# Side-chain swaps in a minibinder against a transcriptional regulator

The surface this binder covered was a patchwork of short helices, loops and strands. A tryptophan, an isoleucine, a leucine and several prolines offered nonpolar surface, with polar side chains and backbone groups scattered among them. It belonged to a negative transcriptional regulator from a mine drainage metagenome.

The target sequence, possibly a single domain of the protein: MMYVPEHFHEIHRERIQALVRDHPFGLLVTCREGRPCVSHLPFLYEPTPEPWGRIVGHMARANPQWQDWIPPETPVLAIFQGPHAYISPSWYATPDVPTWNYAVVHMTGSLRLMTDESLLIAMLDQLTDRQESGRPVPWKPDWGGGRLRKQIAGIVGFEIRVTEIRAKFKLGQNRSPEDQKRIRGQLLGSGRPDEAGLARLMLIPDPAGSG

The starting minibinder, 73 residues long: MSRIKRKILNFLNDEEYLADPDNRKYARLYAELYRVGASGVDPETGDEYIDVEEARKYVTEEELQRVLDFINE

Here is the predicted structure of the unmutated complex.
């Protein structure tokens, strides 16, 4: 279970879902005979059915990891890493020590093989559409000709029914509003994507009113 | 080549069926044959199959027959 101090425990579903939506290339962690196995995979998260929804994904058929959930009640862990960055003590109003800020989501659940080819194709279409949507001429697979059906024989699709979500958004919430404003200003000014991403996640308390 | 509809992969999702250690053993053997390409899905018909000659590289004759019996139930 991920260690999450009270200040950093994110519980708002909308914020958790946005992190997963924006960082869909995650880690699938399984364990067999006390040994961990990890694959880096693209996922789709759907917040239904209740209570926690499901994750779908795929891997190469040759990847032995998909055997680790036989039988299917075996728990698995999906990890979604959002932005992360070093926080310089020079940014604080008073001296302190360096740290790292970051946002991560852990989803625990049980995994089932996707045995319906139409569901697998639909999932692959959704992944492709999300990655192609910003291109001038989005590429689209032709499933109607049957040519790609042979290629999907080389993959294993899966669904994870999520049973627990734990999210840690370490964003300097334990620091004064002044220090949080200093941190955000430095992160925005850096021009680095992860630092800008952290800044966008920060919810800085409003000090006493203007004036 | 034994021709089997793709529905065989459904037993790998069956928690109650796989609670039996024997069923789990042969499910794992089939999963390994599928992983290494000794079984697969015919892209034109959707039927699952086992390439018996390729499968022999990974399992004994007894194990192969038990897997075939298992998936034909």

Every structure and binding effect here was computed, and none was measured. Each variant was made from the best design so far, the incumbent, and compared with it.

## K5A and R35L

The complex between the target and the K5A, R35L variant was predicted to hold together far less tightly than that of the starting design. The binder's R35, on helix 3, had hydrogen-bonded to the backbone of the target's A62 and rested against A62, P64 and W66. Leucine cannot make that side-chain bond, which may explain why the variant had no reliable placement. The binder's K5 had made no steady contact. Neither swap was kept.

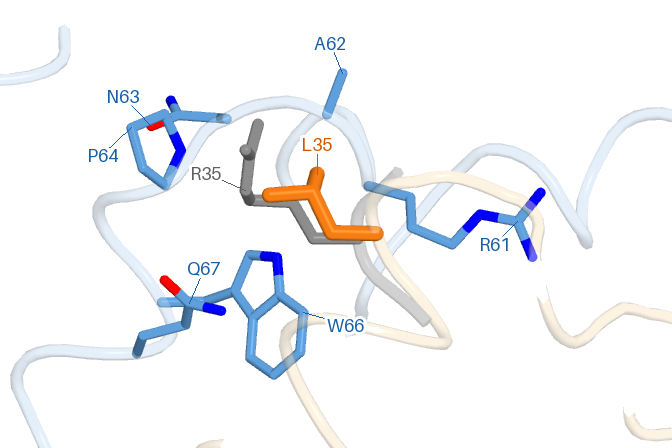
R35L laid onto the earlier design's pose, with the old side chain gray, the new one orange and target residues, including A62, P64 and W66, blue. Each close-up shows one of several predicted models, with close polar atoms joined by dashes; the description keeps to bonds found in a majority of the models.

## R6K and R35F

The prediction for R6K with R35F was strongly affinity-reducing. The binder's R6 had only grazed the target's T115, E117 and L120, and lysine preserved its charge. Phenylalanine was the bigger departure, putting a rigid nonpolar ring where arginine had bonded to the target's backbone. That made it the likelier cause, though no dependable pose emerged to check.

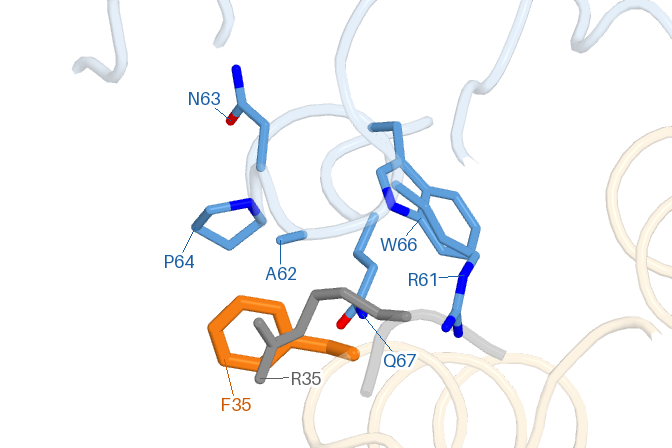
R35F beside the target's A62, P64 and W66.

## L9M, R28K and E32Q

After L9M, R28K and E32Q, the binder was expected to bind much more loosely. Its L9 had leaned on the target's T115, while R28 had hydrogen-bonded to the target's I70 backbone and E32 to the target's Q67. Each swap looked conservative, but together they changed shape, reach and charge, and the binder's position became uncertain. The blame could not be divided among them.

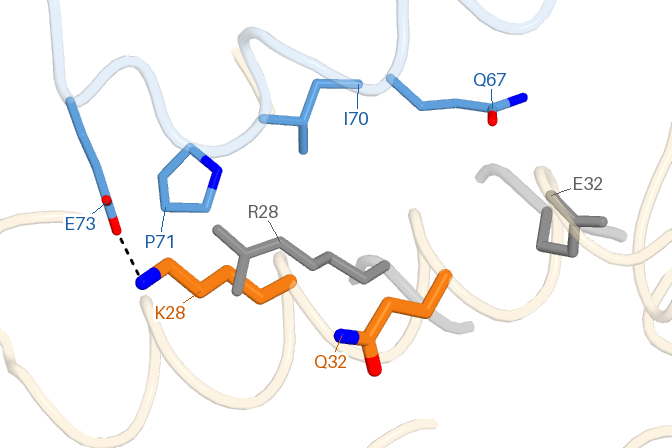
R28K and E32Q with the target's Q67, I70, P71 and E73.

## R6M, R35Q and G37N

The R6M, R35Q, G37N variant was predicted to bind the target worse, and it found no convincing pose. The binder's R6 and G37 had been marginal contacts, the glycine just brushing the target's R61. Glutamine at position 35 could still donate a hydrogen bond, but being shorter than arginine and uncharged, it may have served the target's A62 backbone poorly.

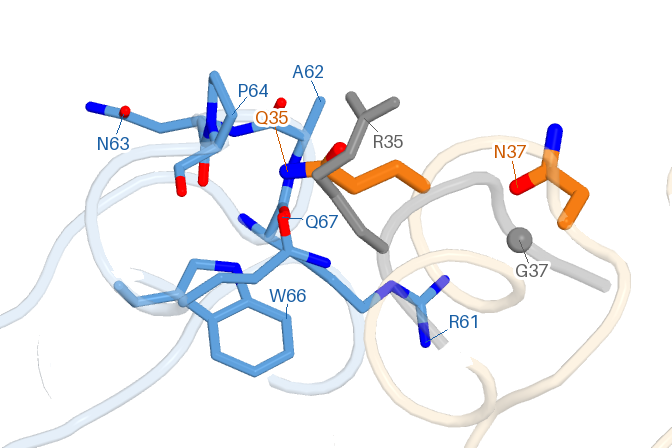
R35Q and G37N overlaid on the earlier pose, near the target's R61, A62 and W66.

## N13D

With N13D alone, the modelled complex was far less tight than the incumbent's. The binder's N13 had nestled against the target's R112 and L113, hydrogen-bonding through its own backbone to R112 and also to the backbone of L113. Aspartate has nearly the same shape but trades the amide's hydrogen-bond donor for a negative charge. No trustworthy pose remained, suggesting that the amide mattered. The starting design stayed the incumbent.

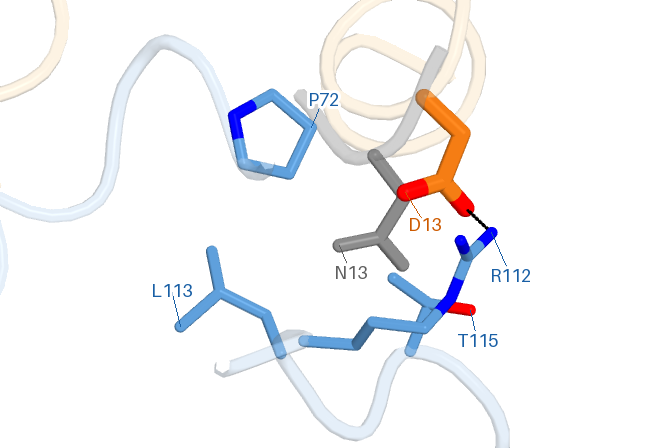
N13D next to the target's R112 and L113.

## N10Q and G37W

N10Q with G37W was computed to be affinity-enhancing, and this variant became the incumbent. The binder's Q10 still lay against the target's T115 but lacked asparagine's hydrogen bond to it, and the new tryptophan found no steady partner. Elsewhere, the binder's M1 gained packing and a backbone hydrogen bond with the target's E117, and its K5 reached the backbone of the target's I152. Its Y34 lost a backbone bond to the target's R61. The benefit may have been indirect, and neither swap could claim it alone.

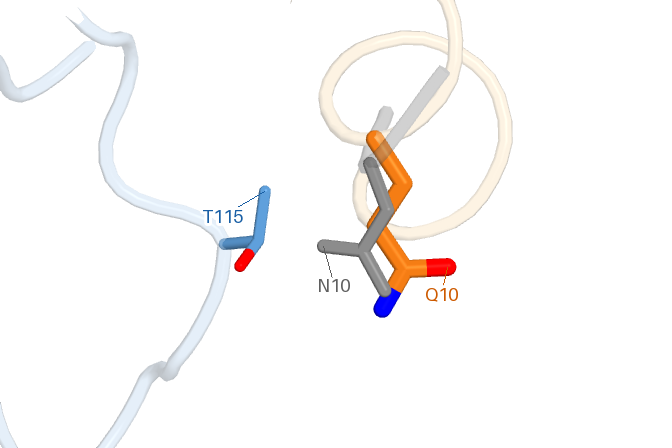
N10Q beside the target's T115.

## K5A and F11V

After K5A and F11V, the binder was expected to bind tighter, and both swaps were carried forward. Alanine gave up lysine's hydrogen bonds to the backbones of the target's I152 and I155, while binder position 11 had no steady contact before or after. The backbone bond from the binder's Y34 to the target's R61 returned, but the contacts did not clearly explain the gain. Alanine's acceptance here did point to R35L as the trouble in their earlier pairing.

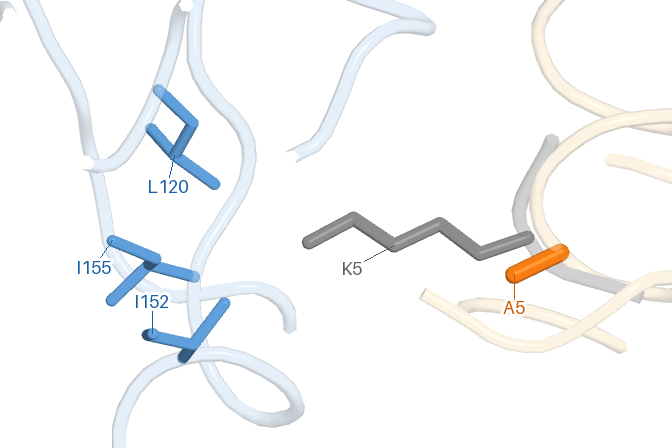
K5A with the target's L120, I152 and I155.

## R35V

The R35V variant was predicted to bind the target far worse. This time binder position 35 changed alone, and that sufficed to leave the pose unresolved. Short, branched valine could not bond to the target's A62 backbone and probably could not span P64 and W66 as arginine had. It is also less comfortable in a helix.

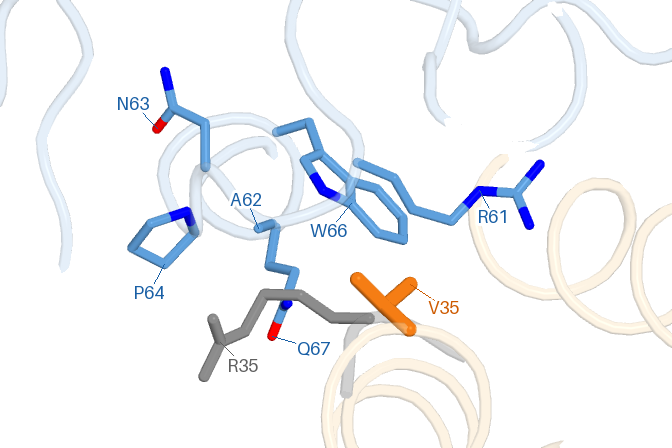
R35V near the target's A62, P64 and W66.

## E32R

The complex between the target and the E32R variant was modelled as less tight than the incumbent's. The binder's E32 had hydrogen-bonded to the target's Q67, which the new arginine hardly touched. The binder's R35 picked up a bond to Q67, apparently without making up the difference. A hydrogen-bond acceptor seemed to suit position 32 better than a long, positive donor, and glutamate stayed.

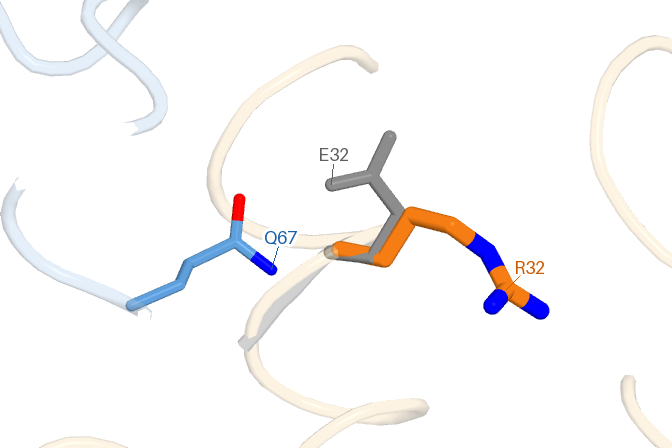
E32R beside the target's Q67.

## L9K and W37F

The prediction for L9K with W37F was strongly affinity-reducing, with no reliable pose. In the incumbent, L9 had rested on the target's L113, and W37 had only skimmed the target's R61. Putting a charge into a leucine-to-leucine contact was plausibly the costlier change, although the smaller aromatic ring was not tested separately.

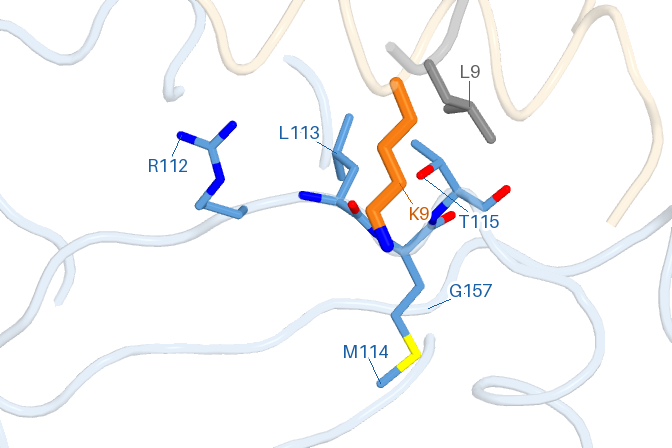
L9K laid onto the earlier pose, with the target's R112, L113 and T115.

## R35E and W37D

After R35E and W37D, the binder was expected to bind much more loosely. Acidic side chains might seem natural partners for the target's nearby R61, yet the variant could not be placed with confidence. The binder's R35 had been bonding to the target's A62 backbone, presumably at its carbonyl oxygen, and glutamate has no hydrogen to offer that atom. Losing the tryptophan may have added to the cost.

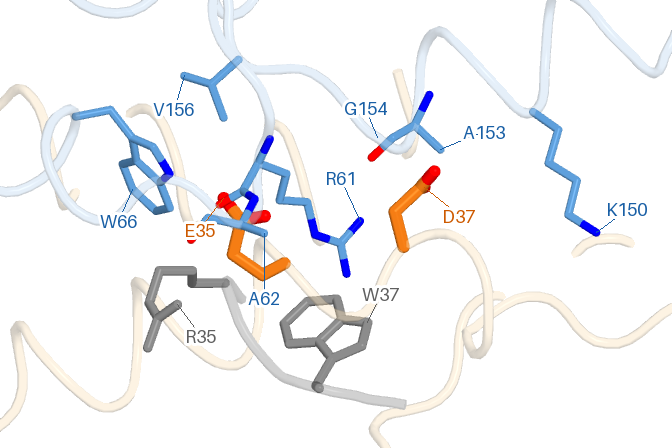
R35E and W37D overlaid on the earlier pose, among the target's R61, A62, W66, A153 and G154.

## Q10Y, L18A and R24Q

The Q10Y, L18A, R24Q variant was predicted to bind the target far worse, and its position was uncertain. The binder's L18 and R24 had both lain against the target's I70, so shortening them may have uncovered that nonpolar side chain. Tyrosine also brought a bulky ring to where glutamine had met the target's T115. Either effect could have contributed.

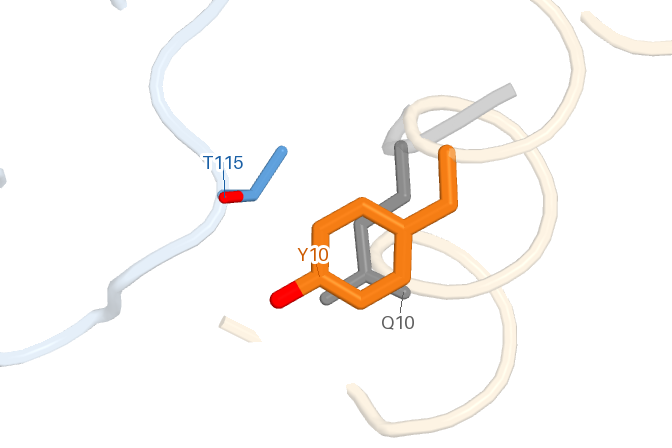
Q10Y laid onto the earlier pose beside the target's T115.

## M1Y and R35P

With M1Y and R35P, the computed complex was far less tight than the incumbent's and had no settled arrangement. The binder's M1 had touched the target's T115 and E117, and tyrosine may have fitted there differently. Proline was the stronger suspect, since it removed arginine's reach toward the target's A62 and tends to disrupt helices.

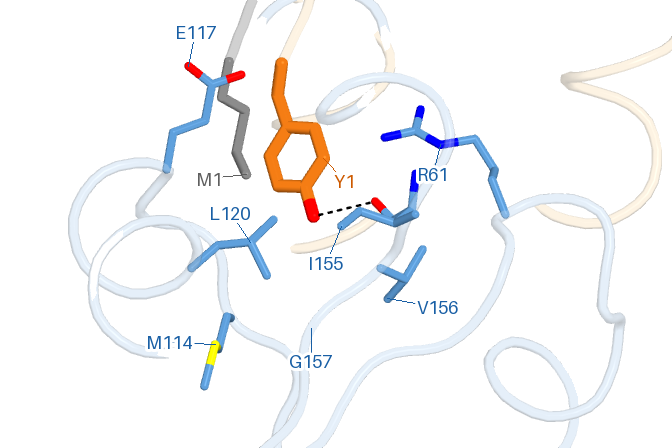
M1Y with the target's M114, E117 and L120.

## A31W

A31W was computed to be strongly affinity-reducing. The binder's A31 had sat against the target's W66 and Q67, where a lone methyl group let helix 3 approach closely. Tryptophan most likely had no room there, which would account for the lack of a credible pose.

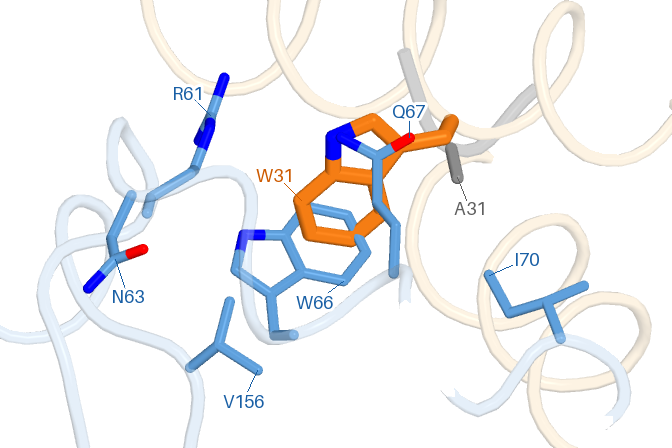
A31W overlaid on the earlier pose, with the target's W66, Q67 and I70.

## M1S and R35L

After M1S and R35L, the binder was expected to bind far more loosely. Serine removed most of the side chain that had met the target's T115 and E117, and leucine again took away the bond to the target's A62. R35L had now left the pose undefined alongside different swaps, suggesting that nonpolar bulk could not stand in for arginine. The incumbent was unchanged.

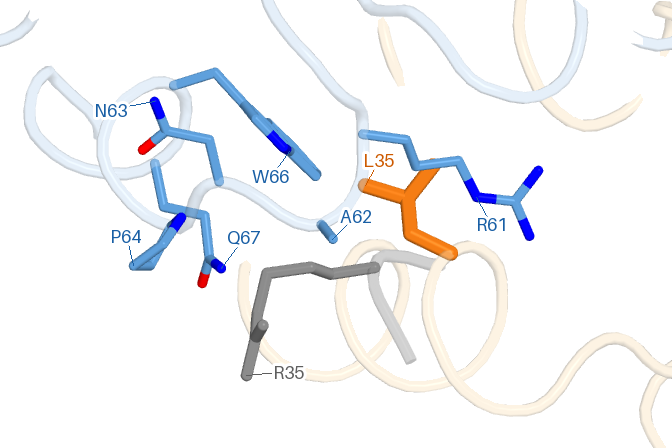
R35L laid onto the earlier pose, near the target's A62, P64 and W66.

## D22E, R24Y and E54K

The D22E, R24Y, E54K variant was predicted to bind the target better, and it took over as incumbent. The binder's Y24 rested on the target's I70 as arginine had, perhaps offering it a broader nonpolar face. Binder positions 22 and 54 had no steady contact before or after, but could have acted through helix stability or overall charge.

Meanwhile, the binder's R6 lost a hydrogen bond to the target's T115 backbone, its N13 lost the backbone bond to the target's R112, and its E15 came near the target's like-charged E73. The contacts alone therefore did not explain the improvement.

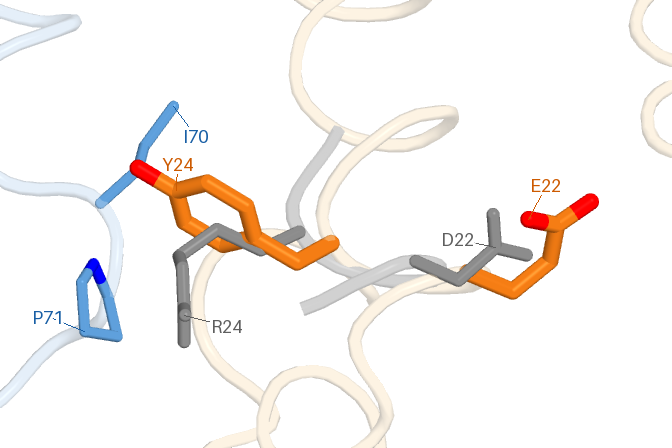
R24Y and D22E with the target's I70 and P71.

## Q10E

The complex between the target and the Q10E variant was modelled as tighter than the incumbent's, and the swap was kept. Glutamate lay against the target's T115 just as glutamine had, with no contacts gained or lost elsewhere. Since the side chains are nearly the same size, charge was a plausible cause, though no new salt bridge appeared to support that reading.

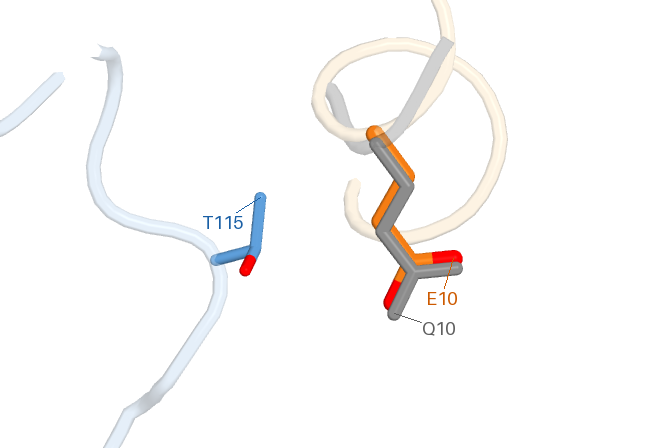
Q10E beside the target's T115.

## E10R and L12F

The prediction for E10R with L12F was strongly affinity-reducing, and neither swap was kept. Arginine still touched the target's T115 but reversed the charge just introduced. The binder's L12 had fitted among the target's W66, I70 and L113, whereas phenylalanine met Q67, W69 and L113.

Other contacts moved too. The binder's L9 left the target's L113 for W66 and V156, its E15 drew away from the target's E73, and its R28 formed a salt bridge with the target's D68. The larger ring may have nudged the interface into a poorer fit, but its effect could not be separated from the charge reversal.

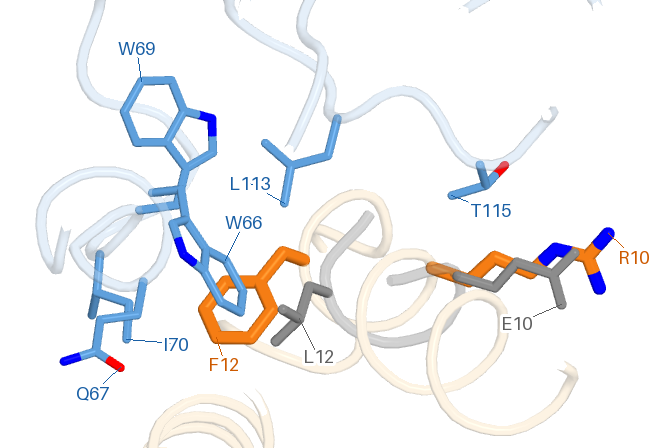
L12F and E10R with the target's W66, Q67, W69, I70, L113 and T115.

## The resulting design

The best design overall was the incumbent established by Q10E: MSRIARKILEVLNDEEYLADPENYKYARLYAELYRVWASGVDPETGDEYIDVEKARKYVTEEELQRVLDFINE

It differed from the start by K5A, N10E, F11V, D22E, R24Y, G37W and E54K, and was predicted to bind far better, with a confidently modelled interface. In that model, the binder's W37 lay against the target's R61, A153 and G154, and its E48 formed a salt bridge with R61. The backbone bond from the binder's N13 to the target's R112 was present again.

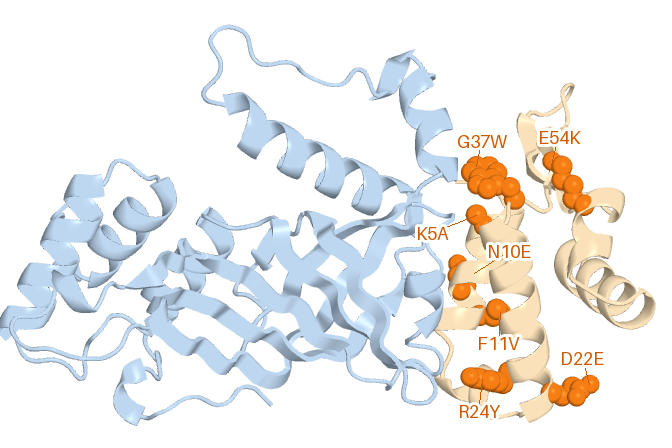
The whole final complex, with the target pale blue, the binder pale orange and side chains that differ from the start shown as orange spheres.

## What this target wants from a binder

The predictions favored side chains able to donate hydrogen bonds to the target's backbone: arginine at binder position 35 for the target's A62, and asparagine at 13 for the target's L113. Every variant that replaced either fared worse. They also favored a small alanine at 31, against the target's W66 and Q67, and glutamate over arginine at 32, facing Q67.

At binder position 10, beside the target's T115, glutamate was preferred to glutamine. Nonpolar contact came from leucines at 9, 12 and 18 and tyrosine at 24, which together covered the target's W66, I70, P72 and L113. Support for those residues, as for the binder's M1 and W37, was less direct, because they changed only alongside other swaps.

The changes to avoid, by these predictions, were replacing the binder's R35, putting an acid at 13, adding bulk at 31 and reversing the charge at 32. More tentatively, they also argued against a positive charge at 9 or 10 and an aromatic ring at 12.